A binder at this site must solve two chemical problems at once: covering hydrophobic side chains, which favor burial, and accommodating nearby charged ones, which need either water or a polar partner. The target is a DUF3168 domain-containing protein from Bradyrhizobium, possibly just one domain of it, and the binder is a nanobody.

Target sequence: MSDTPVLATFPATIQLTAQHVADQIIAAFEGGSNYWIEEVTPKKGRELAKERPWYACPNVWSGDFLIEIKVQEDKAYELTPASIKTGLDYLSKQAASRIAEIVEENGDAETGDVFLQACLFGDIVYG

Starting nanobody: EVQLVESGGGLVQPGGSLRLSCAASGFTLKRYGVSWVRQAPGKGLEWIGTIYGIVSEEYNPSLKSLVTISRDNSKNTLYLQMNSLRAEDTATYYCAAGENLSSAGSIGAFDYWGQGTTVTVSS

Co-folded model of the target and the binder:
């Protein structure tokens, strides 16, 4: 699309906190991803939550979590700490504006949905 | 029009089991936090547990071993399974919903209530 030559390339460090993750999970679970998710079940890590609902607690997302995402009766996926790395890799290459939304805390339900799909699939599969 | 209709109450012996139903209409369970709440005769309201839309349930810690909340999204219906019932479980059981999921565990924040179904545990 761009005809303009690259002017500069530079490295940058972006720090993603457990709170940033929790905020995107809230956005996805509470509205953004309901159109493709049937049920979310915490298999591991829920015990770290200090308040309700468990998924809003950053402690869960900084721990060794395993969350089952059921899409259909016979089809489920696992969200794990490794999933976060997968999601960030996808977003940095394919949707860097979404990383900015997450870090600047100005995203919406779609931001959360995109984050969750990137983490689970390394791609955007639904929507 | 949002409606919540509880059913399945009745007389049960101590040690028995009972399953209550909450049929929801006018909204989809996947988008709302829906809770079971009970009120024993002469007592205040007691929160039992909540399903947070697509996320699996959370429970009042003091009741967690006695109850199981489940749902059937195709029927838009929430269930409360109660086991090993005791006389102190005698109460009117309500399902209640709020438009804000963050308020789903707070009794004062529910916008919609069913009429309740009465469970009596007596020998």
């Amino acid at each position: 699309m761009s005809d303009t030559p690259v002017l500069a390339t530079f490295p940058a460090t972006i720090q993603l906190t457990a709170q940033h993750v929790a905020d995107q999970i809230i956005a996805a679970f509470e509205g953004g991803s309901n159109y493709w998710i049937e049920e979310v079940t915490p298999k591991k890590g829920r015990e770290l939550a200090k308040e309700r609902p468990w998924y809003a607690c950053p402690n869960v997302w900084s721990g060794d979590f395993l969350i089952e995402i059921k899409v259909q009766e016979d089809k489920a996926y696992e969200l794990t700490p490794a999933s976060i790395k997968t999601g960030l890799d996808y977003l940095s290459k394919q949707a860097a504006s979404r990383i900015a939304e997450i870090v600047e805390e100005n995203g919406d339900a779609e931001t959360g949905d995109v984050f969750l799909q990137a983490c689970l699939f390394g791609d955007i599969v639904y929507g | 029009e949002v409606q919540l209709v509880e059913s399945g109450g009745g007389l049960v012996q101590p040690g028995g089991s009972l399953r209550l139903s909450c049929a929801a209409s006018g909204f989809t369970l996947k988008r709302y936090g829906v809770s079971w709440v009970r009120q024993a005769p002469g007592k205040g309201l007691e929160w039992i547990g909540t399903i947070y839309g697509i996320v699996s349930e959370e429970y009042n810690p003091s009741l967690k071993s006695l109850v199981t909340i489940s749902r059937d999204n195709s029927k838009n219906t929430l269930y409360l399974q109660m086991n090993s019932l005791r006389a102190e479980d005698t109460a009117t059981y309500y399902c209640a919903a709020g438009e804000n999921l963050s308020s789903a565990g707070s009794i004062g924040a529910f916008d919609y209530w069913g009429q309740g179904t009465t469970v009596t545990v007596s020998s």

Numbering runs sequentially along each chain and follows no antibody scheme. The target presents Phe29, Glu30, Arg46, Trp54 and Tyr55 on helices, Glu38 through Pro42 on a strand, and Gly31, Asn34, Ile37, Arg52 and Pro53 on loops. The nanobody meets them with its three binding loops, CDR1 to CDR3, and part of its framework.

Every mutation is in the nanobody, and each variant is compared with its parent, the best design so far. The structures and binding effects, however plausible, are computed and have not been measured.

## Variant 1: position 58

With p.Glu58Tyr in place, predicted binding is far weaker than for the parent. In CDR2, Glu58 lies against target Arg52 and Trp54 and hydrogen-bonds to the Trp54 backbone. The variant has no reliable binding pose, so we can only infer that a bulky, neutral ring substitutes poorly for a carboxylate beside an arginine. The parent stays.

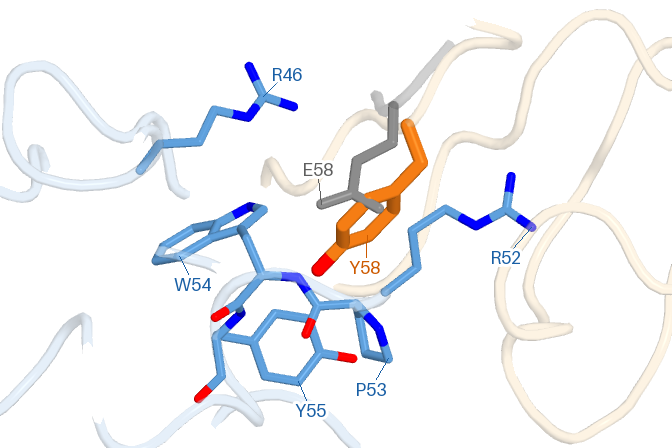
The p.Glu58Tyr variant is laid onto the parent's pose, with the old side chain gray, the new one orange, and target residues including Arg46, Arg52 and Trp54 blue. These views use one predicted model apiece and draw its polar contacts as dashes; a bond that most other predictions lack is treated as absent in the text.

## Variant 2: position 31

Applying p.Arg31Ser yields a binder predicted to be about equivalent to the parent. Arg31, in CDR1, only grazes target Asn34, and serine is similarly peripheral to target Glu30 and Asn34. Binder Glu58 gains contact with target Arg46 without evident benefit, and Arg31 is retained.

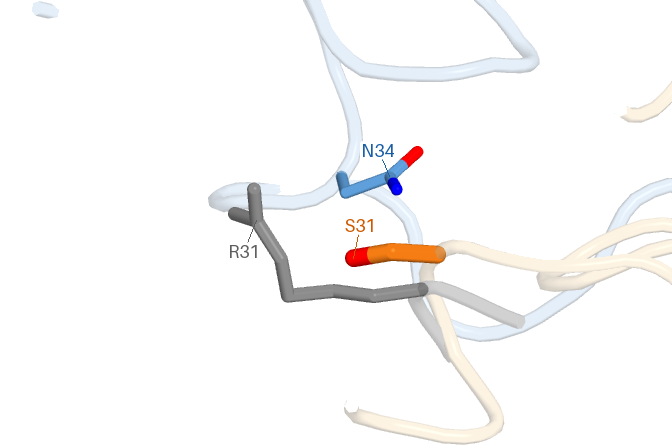
The p.Arg31Ser mutation is shown beside target Asn34.

## Variant 3: position 101

For p.Leu101Ile, the prediction is that binding improves. Both isomers rest against target Glu30 from CDR3, but now the neighboring binder Ser102 also hydrogen-bonds to that glutamate. Isoleucine branches closer to the backbone and may hold the loop in a shape that favors this bond. This variant becomes the parent.

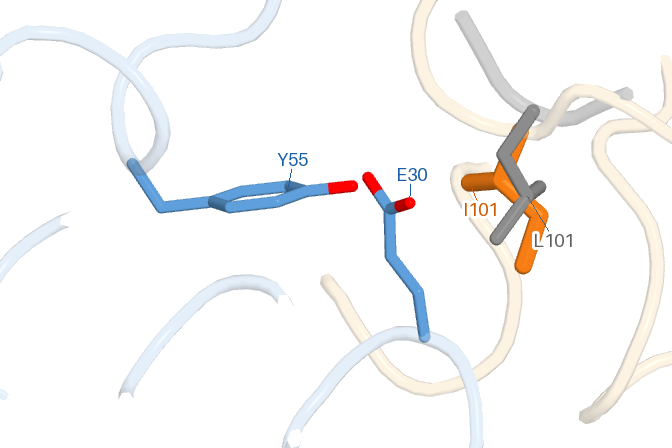
The p.Leu101Ile mutation is shown with target Glu30 and Tyr55.

## Variant 4: positions 31 and 54

After p.Arg31Tyr and p.Ile54Leu, modelled binding moves sharply downward. Arg31 is at the margin, whereas Ile54 in CDR2 nestles among target Phe29, Asn34, Ile37 and Val40 and pairs its backbone with that of Val40. A changed shape there is a plausible cause, but no dependable pose emerges and the mutations cannot be separated. Neither is kept.

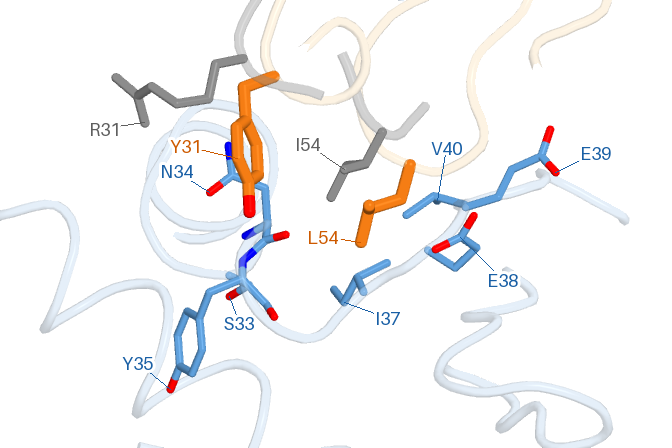
The variant with p.Arg31Tyr and p.Ile54Leu is laid onto the parent's pose near target Asn34, Ile37 and Val40.

## Variant 5: positions 52 and 101

Following p.Tyr52Val and p.Ile101Leu, the complex shows greatly impaired predicted binding, with no trustworthy pose. Leu101 merely restores the starting residue beside target Glu30, which points to the CDR2 mutation as the larger problem. Binder Tyr52 lies against target Pro53 and Tyr55, rings that a short valine probably cannot reach. The parent stays.

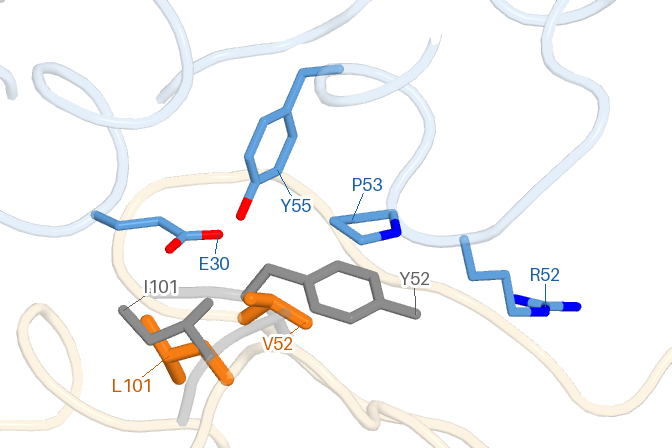
The mutations p.Tyr52Val and p.Ile101Leu appear with target Glu30, Arg52, Pro53 and Tyr55.

## Variant 6: positions 31 and 55

Once p.Arg31Pro and p.Val55Ile are in the sequence, affinity is expected to be far lower. Val55, in CDR2, fits among target Phe29, Val40, Trp54 and Tyr55, while the variant cannot be placed with confidence. Proline restricts the backbone and might distort CDR1, and isoleucine adds bulk, but this pair cannot apportion the blame. Both are dropped.

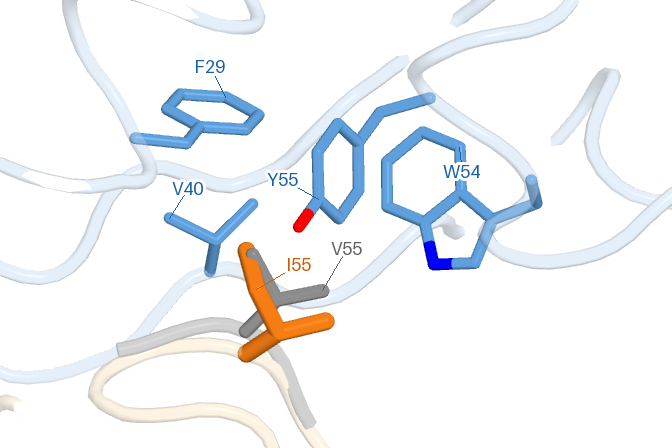
The p.Val55Ile mutation is shown among target Phe29, Val40, Trp54 and Tyr55.

## Variant 7: position 105

With p.Gly105Leu in place, predicted binding is about the same as the parent's. This CDR3 position keeps its backbone hydrogen bond to target Arg52 and adds packing against target Arg52 and Pro53. Binder Glu57 gains a backbone hydrogen bond to target Arg46, but binder Glu58 loses its salt bridge to that arginine, and binder Ser102 its bond to target Glu30. Gains and losses may cancel, and glycine stays.

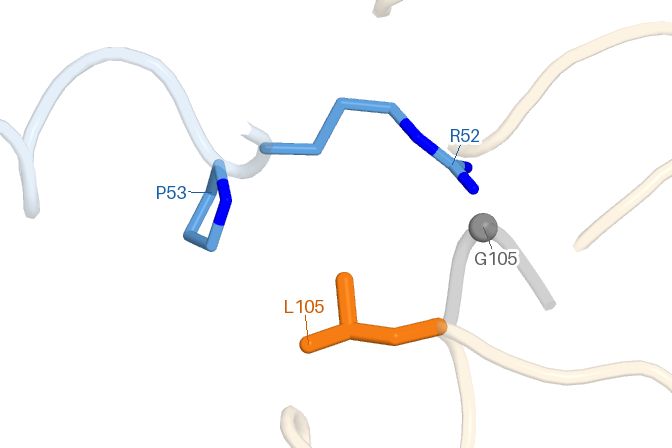
The p.Gly105Leu mutation appears beside target Arg52 and Pro53.

## Variant 8: position 55

Applying p.Val55Leu yields a far looser binder in the prediction, with no credible pose. Leucine is hydrophobic too, but it is longer than valine and branches farther out. The pocket lined by target Phe29, Val40, Trp54 and Tyr55 therefore seems to select for shape. Valine stays.

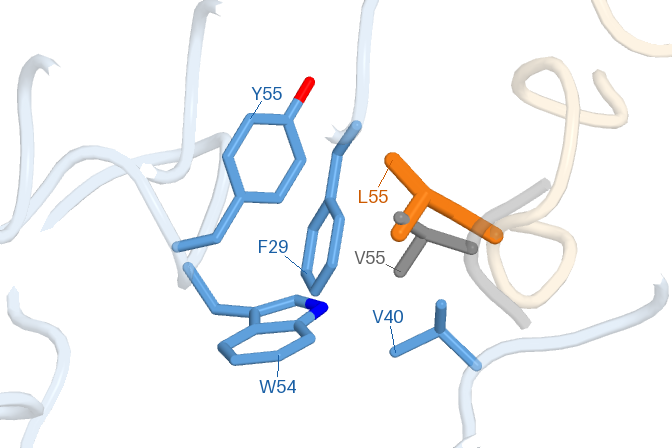
The p.Val55Leu mutation is drawn with target Phe29, Val40, Trp54 and Tyr55.

## Variant 9: position 31

For p.Arg31Asp, computed binding holds. Arginine brushes target Gly31 and Asn34, whereas aspartate hydrogen-bonds to Asn34, and the backbone of binder Glu57 gains a bond to target Arg46. Exposed hydrogen bonds often add little because they replace bonds to water, which may apply here. The parent is unchanged.

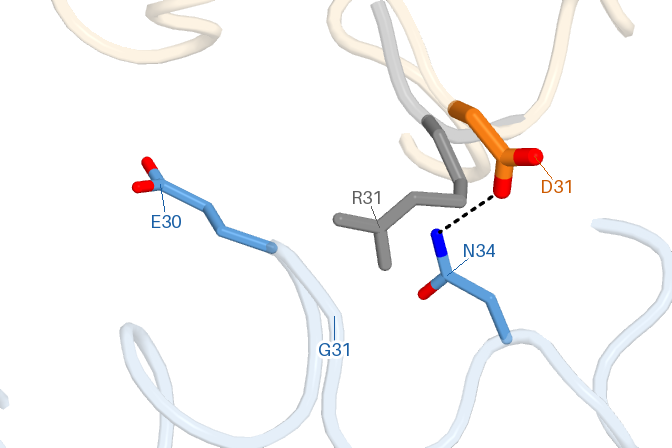
The p.Arg31Asp mutation is shown near target Glu30, Gly31 and Asn34.

## Variant 10: position 55

After p.Val55Tyr, modelled binding falls far below the parent's. No reliable pose replaces valine's fit against target Phe29, Val40, Trp54 and Tyr55. An aromatic pocket need not have room for another ring, and tyrosine is probably too large. It is not kept.

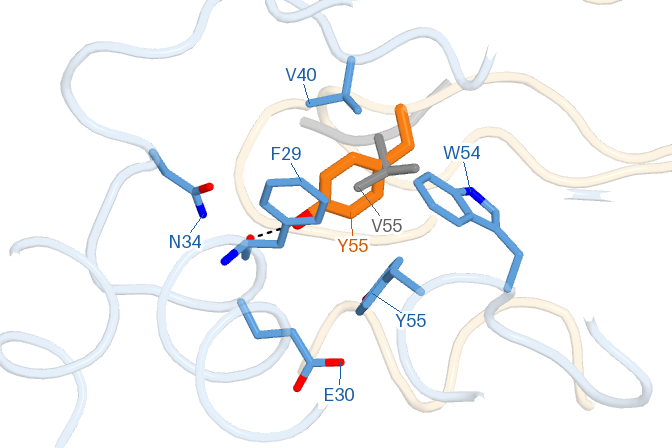
The p.Val55Tyr mutation appears with target residues including Phe29, Val40, Trp54 and Tyr55.

## Variant 11: positions 54 and 55

Following p.Ile54Leu and p.Val55Phe, predicted binding is severely impaired. The parent's Ile54 and Val55 together cover target Phe29 and Val40, and both are beta-branched, which favors an extended backbone. The variant loses that branching and adds bulk, but without a dependable pose either explanation is conjecture. The parent stays.

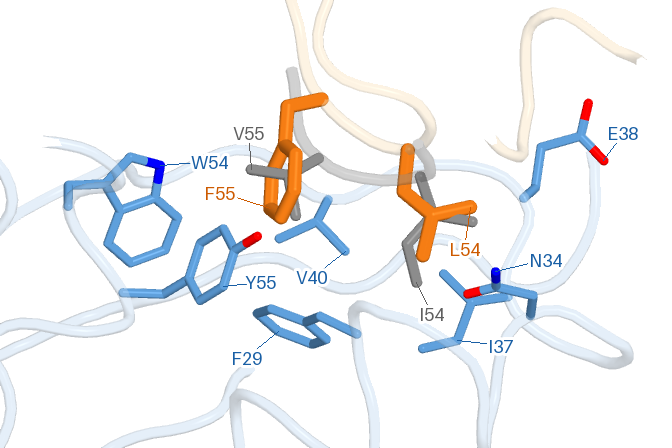
The mutations p.Ile54Leu and p.Val55Phe are shown with target residues including Phe29, Ile37, Val40 and Trp54.

## Variant 12: position 105

Once p.Gly105Glu is in the sequence, expected affinity is essentially unchanged. A salt bridge to target Arg52 replaces glycine's backbone hydrogen bond to the same residue. The cost of stripping water from both charges may offset their attraction. Glycine is retained.

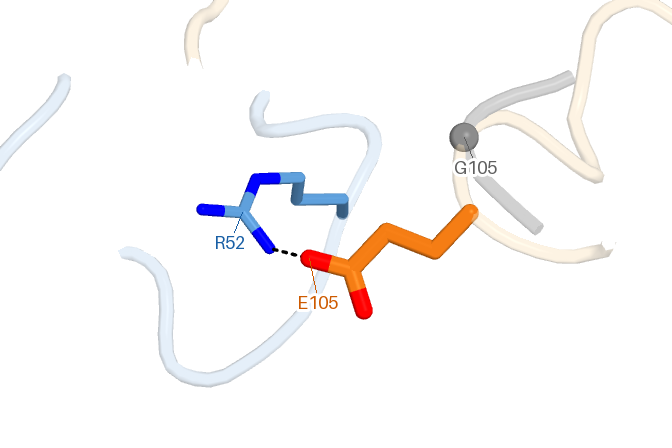
The p.Gly105Glu mutation is drawn beside target Arg52.

## Variant 13: position 98

With p.Gly98Thr in place, predicted binding is stronger than for the parent. Neither residue makes steady contact with the target. Target Arg46 trades its salt bridge with binder Glu58 for a hydrogen bond to the backbone of binder Glu57, which does not clearly explain the gain. Threonine might stiffen CDR3, lowering the cost of ordering it. This variant becomes the parent.

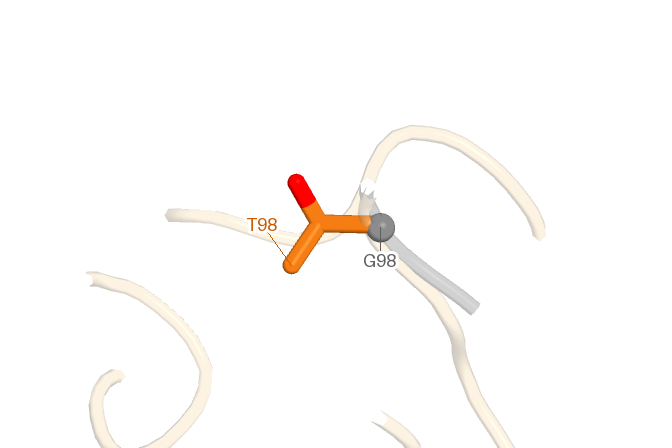
The p.Gly98Thr mutation is shown with no target residue close enough to draw.

## Variant 14: positions 57 and 105

Applying p.Glu57Pro and p.Gly105Ser yields a binder predicted to be tighter. Proline removes a CDR2 negative charge close to target Glu39, plausibly easing repulsion. The backbone bonds from position 57 to target Arg46 and from position 105 to target Arg52 disappear, and Ser105 only skims Arg52. Binder Glu58 loses its packing on target Arg52 but regains its salt bridge to target Arg46, while framework Arg71 bonds to the backbone of target Glu38. Neither mutation can take sole credit, and both pass into the new parent.

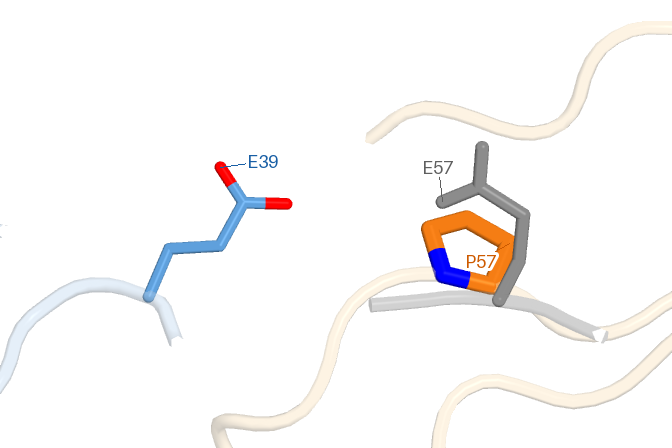
The p.Glu57Pro mutation appears beside target Glu39.

## Variant 15: position 105

For p.Ser105Ala, predicted binding holds. Both side chains make only glancing contact with target Arg52, so the serine hydroxyl seems to contribute little. The parent keeps Ser105.

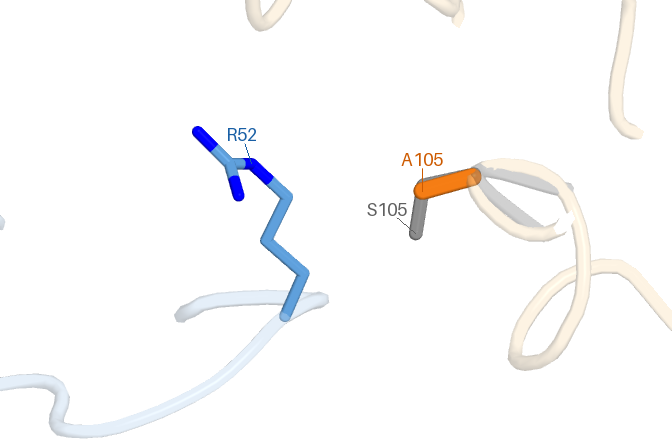
The p.Ser105Ala mutation is shown near target Arg52.

## Variant 16: positions 30 and 56

After p.Lys30Asn and p.Ser56Leu, modelled binding drops steeply. In CDR1, Lys30 reaches the backbone of target Asn34 and Ile37 and forms a salt bridge with target Glu38, whereas asparagine keeps only its own backbone bond to Asn34. In CDR2, Leu56 preserves packing on target Glu39 and Thr41 and backbone pairing with target Val40, but lacks serine's side-chain bond to Val40.

Binder Asn73 also loses its bond to target Glu38. New packing by binder Val55 on target Val40 and binder Ser105 on target Arg52 apparently cannot compensate for these polar losses. Either mutation could dominate, and neither is kept.

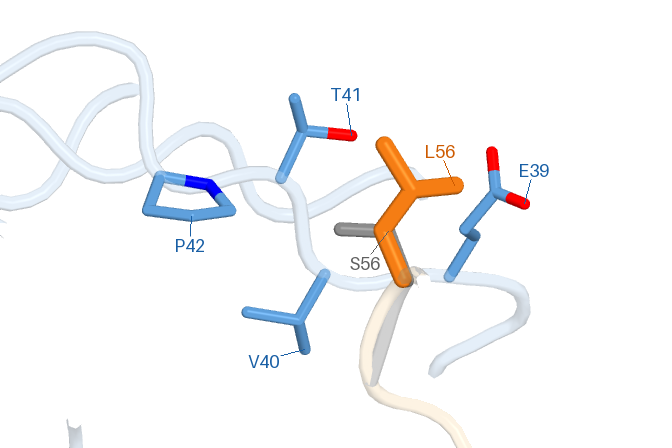
The p.Ser56Leu mutation is drawn along target Glu39, Val40, Thr41 and Pro42.

## Variant 17: positions 31 and 55

Following p.Arg31His and p.Val55Ile, the complex shows about the same predicted binding. His31 rests on target Asn34, which arginine only grazes. Ile55 keeps valine's contacts with target Phe29, Trp54 and Tyr55 and adds Val40. Isoleucine can thus be accommodated, casting suspicion on proline in variant 6, although the parents differ. The parent stays.

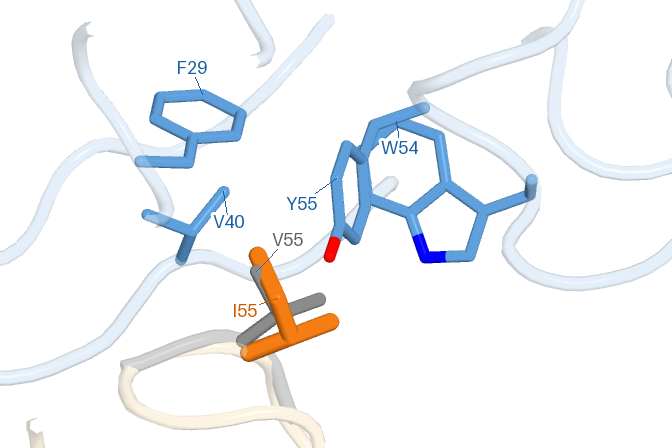
The p.Val55Ile mutation appears with target Phe29, Val40, Trp54 and Tyr55.

## Variant 18: position 101

Once p.Ile101Trp is in the sequence, affinity is expected to be much lower. Tryptophan still lies against target Glu30, but binder Ser102 loses contact with target Pro53. The large ring may displace CDR3, though the contacts alone hardly explain so large a loss. Isoleucine stays.

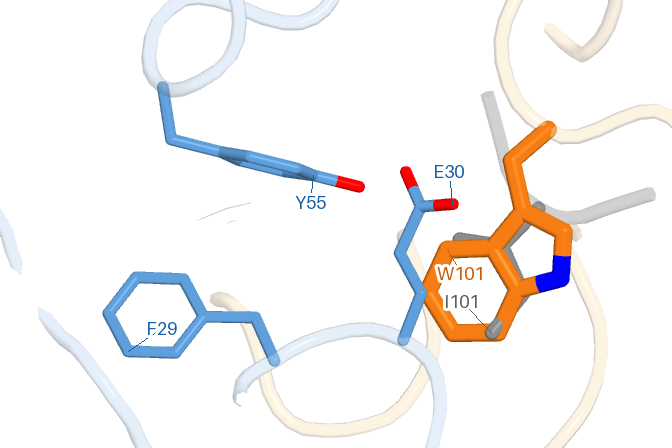
The p.Ile101Trp mutation is shown with target Phe29, Glu30 and Tyr55.

## What the predictions favor

The best design is variant 14, which carries p.Glu57Pro, p.Gly98Thr, p.Leu101Ile and p.Gly105Ser. It is predicted to bind far better than the start, with a confidently modelled interface.

Final nanobody: EVQLVESGGGLVQPGGSLRLSCAASGFTLKRYGVSWVRQAPGKGLEWIGTIYGIVSPEYNPSLKSLVTISRDNSKNTLYLQMNSLRAEDTATYYCAATENISSASSIGAFDYWGQGTTVTVSS

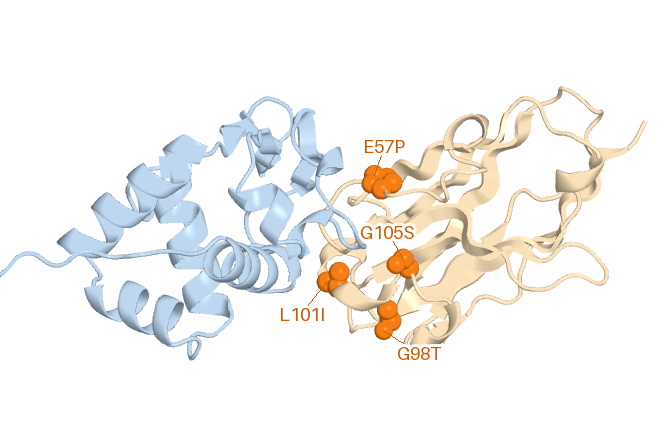
The whole final complex shows the target in pale blue and the binder in pale orange, with side chains that differ from the start as orange spheres.

The predictions favor an interface built on CDR2. Binder Ile54 and Ser56 pair with the target strand at Val40, beta-branched side chains at 54 and 55 cover the hydrophobic patch, and binder Tyr52 lies on target Pro53 and Tyr55. Around this core, binder Lys30, Arg71 and Asn73 engage target Glu38, binder Glu58 pairs with target Arg46, and framework Trp47 rests on target Arg52. In CDR3, Thr98 and Ile101 are preferred, with Ser102 bonding to target Glu30. Uncharged Pro57 is favored in combination with Ser105.

Binder positions 31 and 105 accept varied side chains, but extra contacts there bring no predicted gain. The predictions argue against leucine or aromatic rings at 55, valine at 52, tyrosine at 58 and tryptophan at 101. On the weaker evidence of paired mutations, they also discourage leucine at 54, proline at 31, and giving up the side-chain hydrogen bonds of Lys30 and Ser56.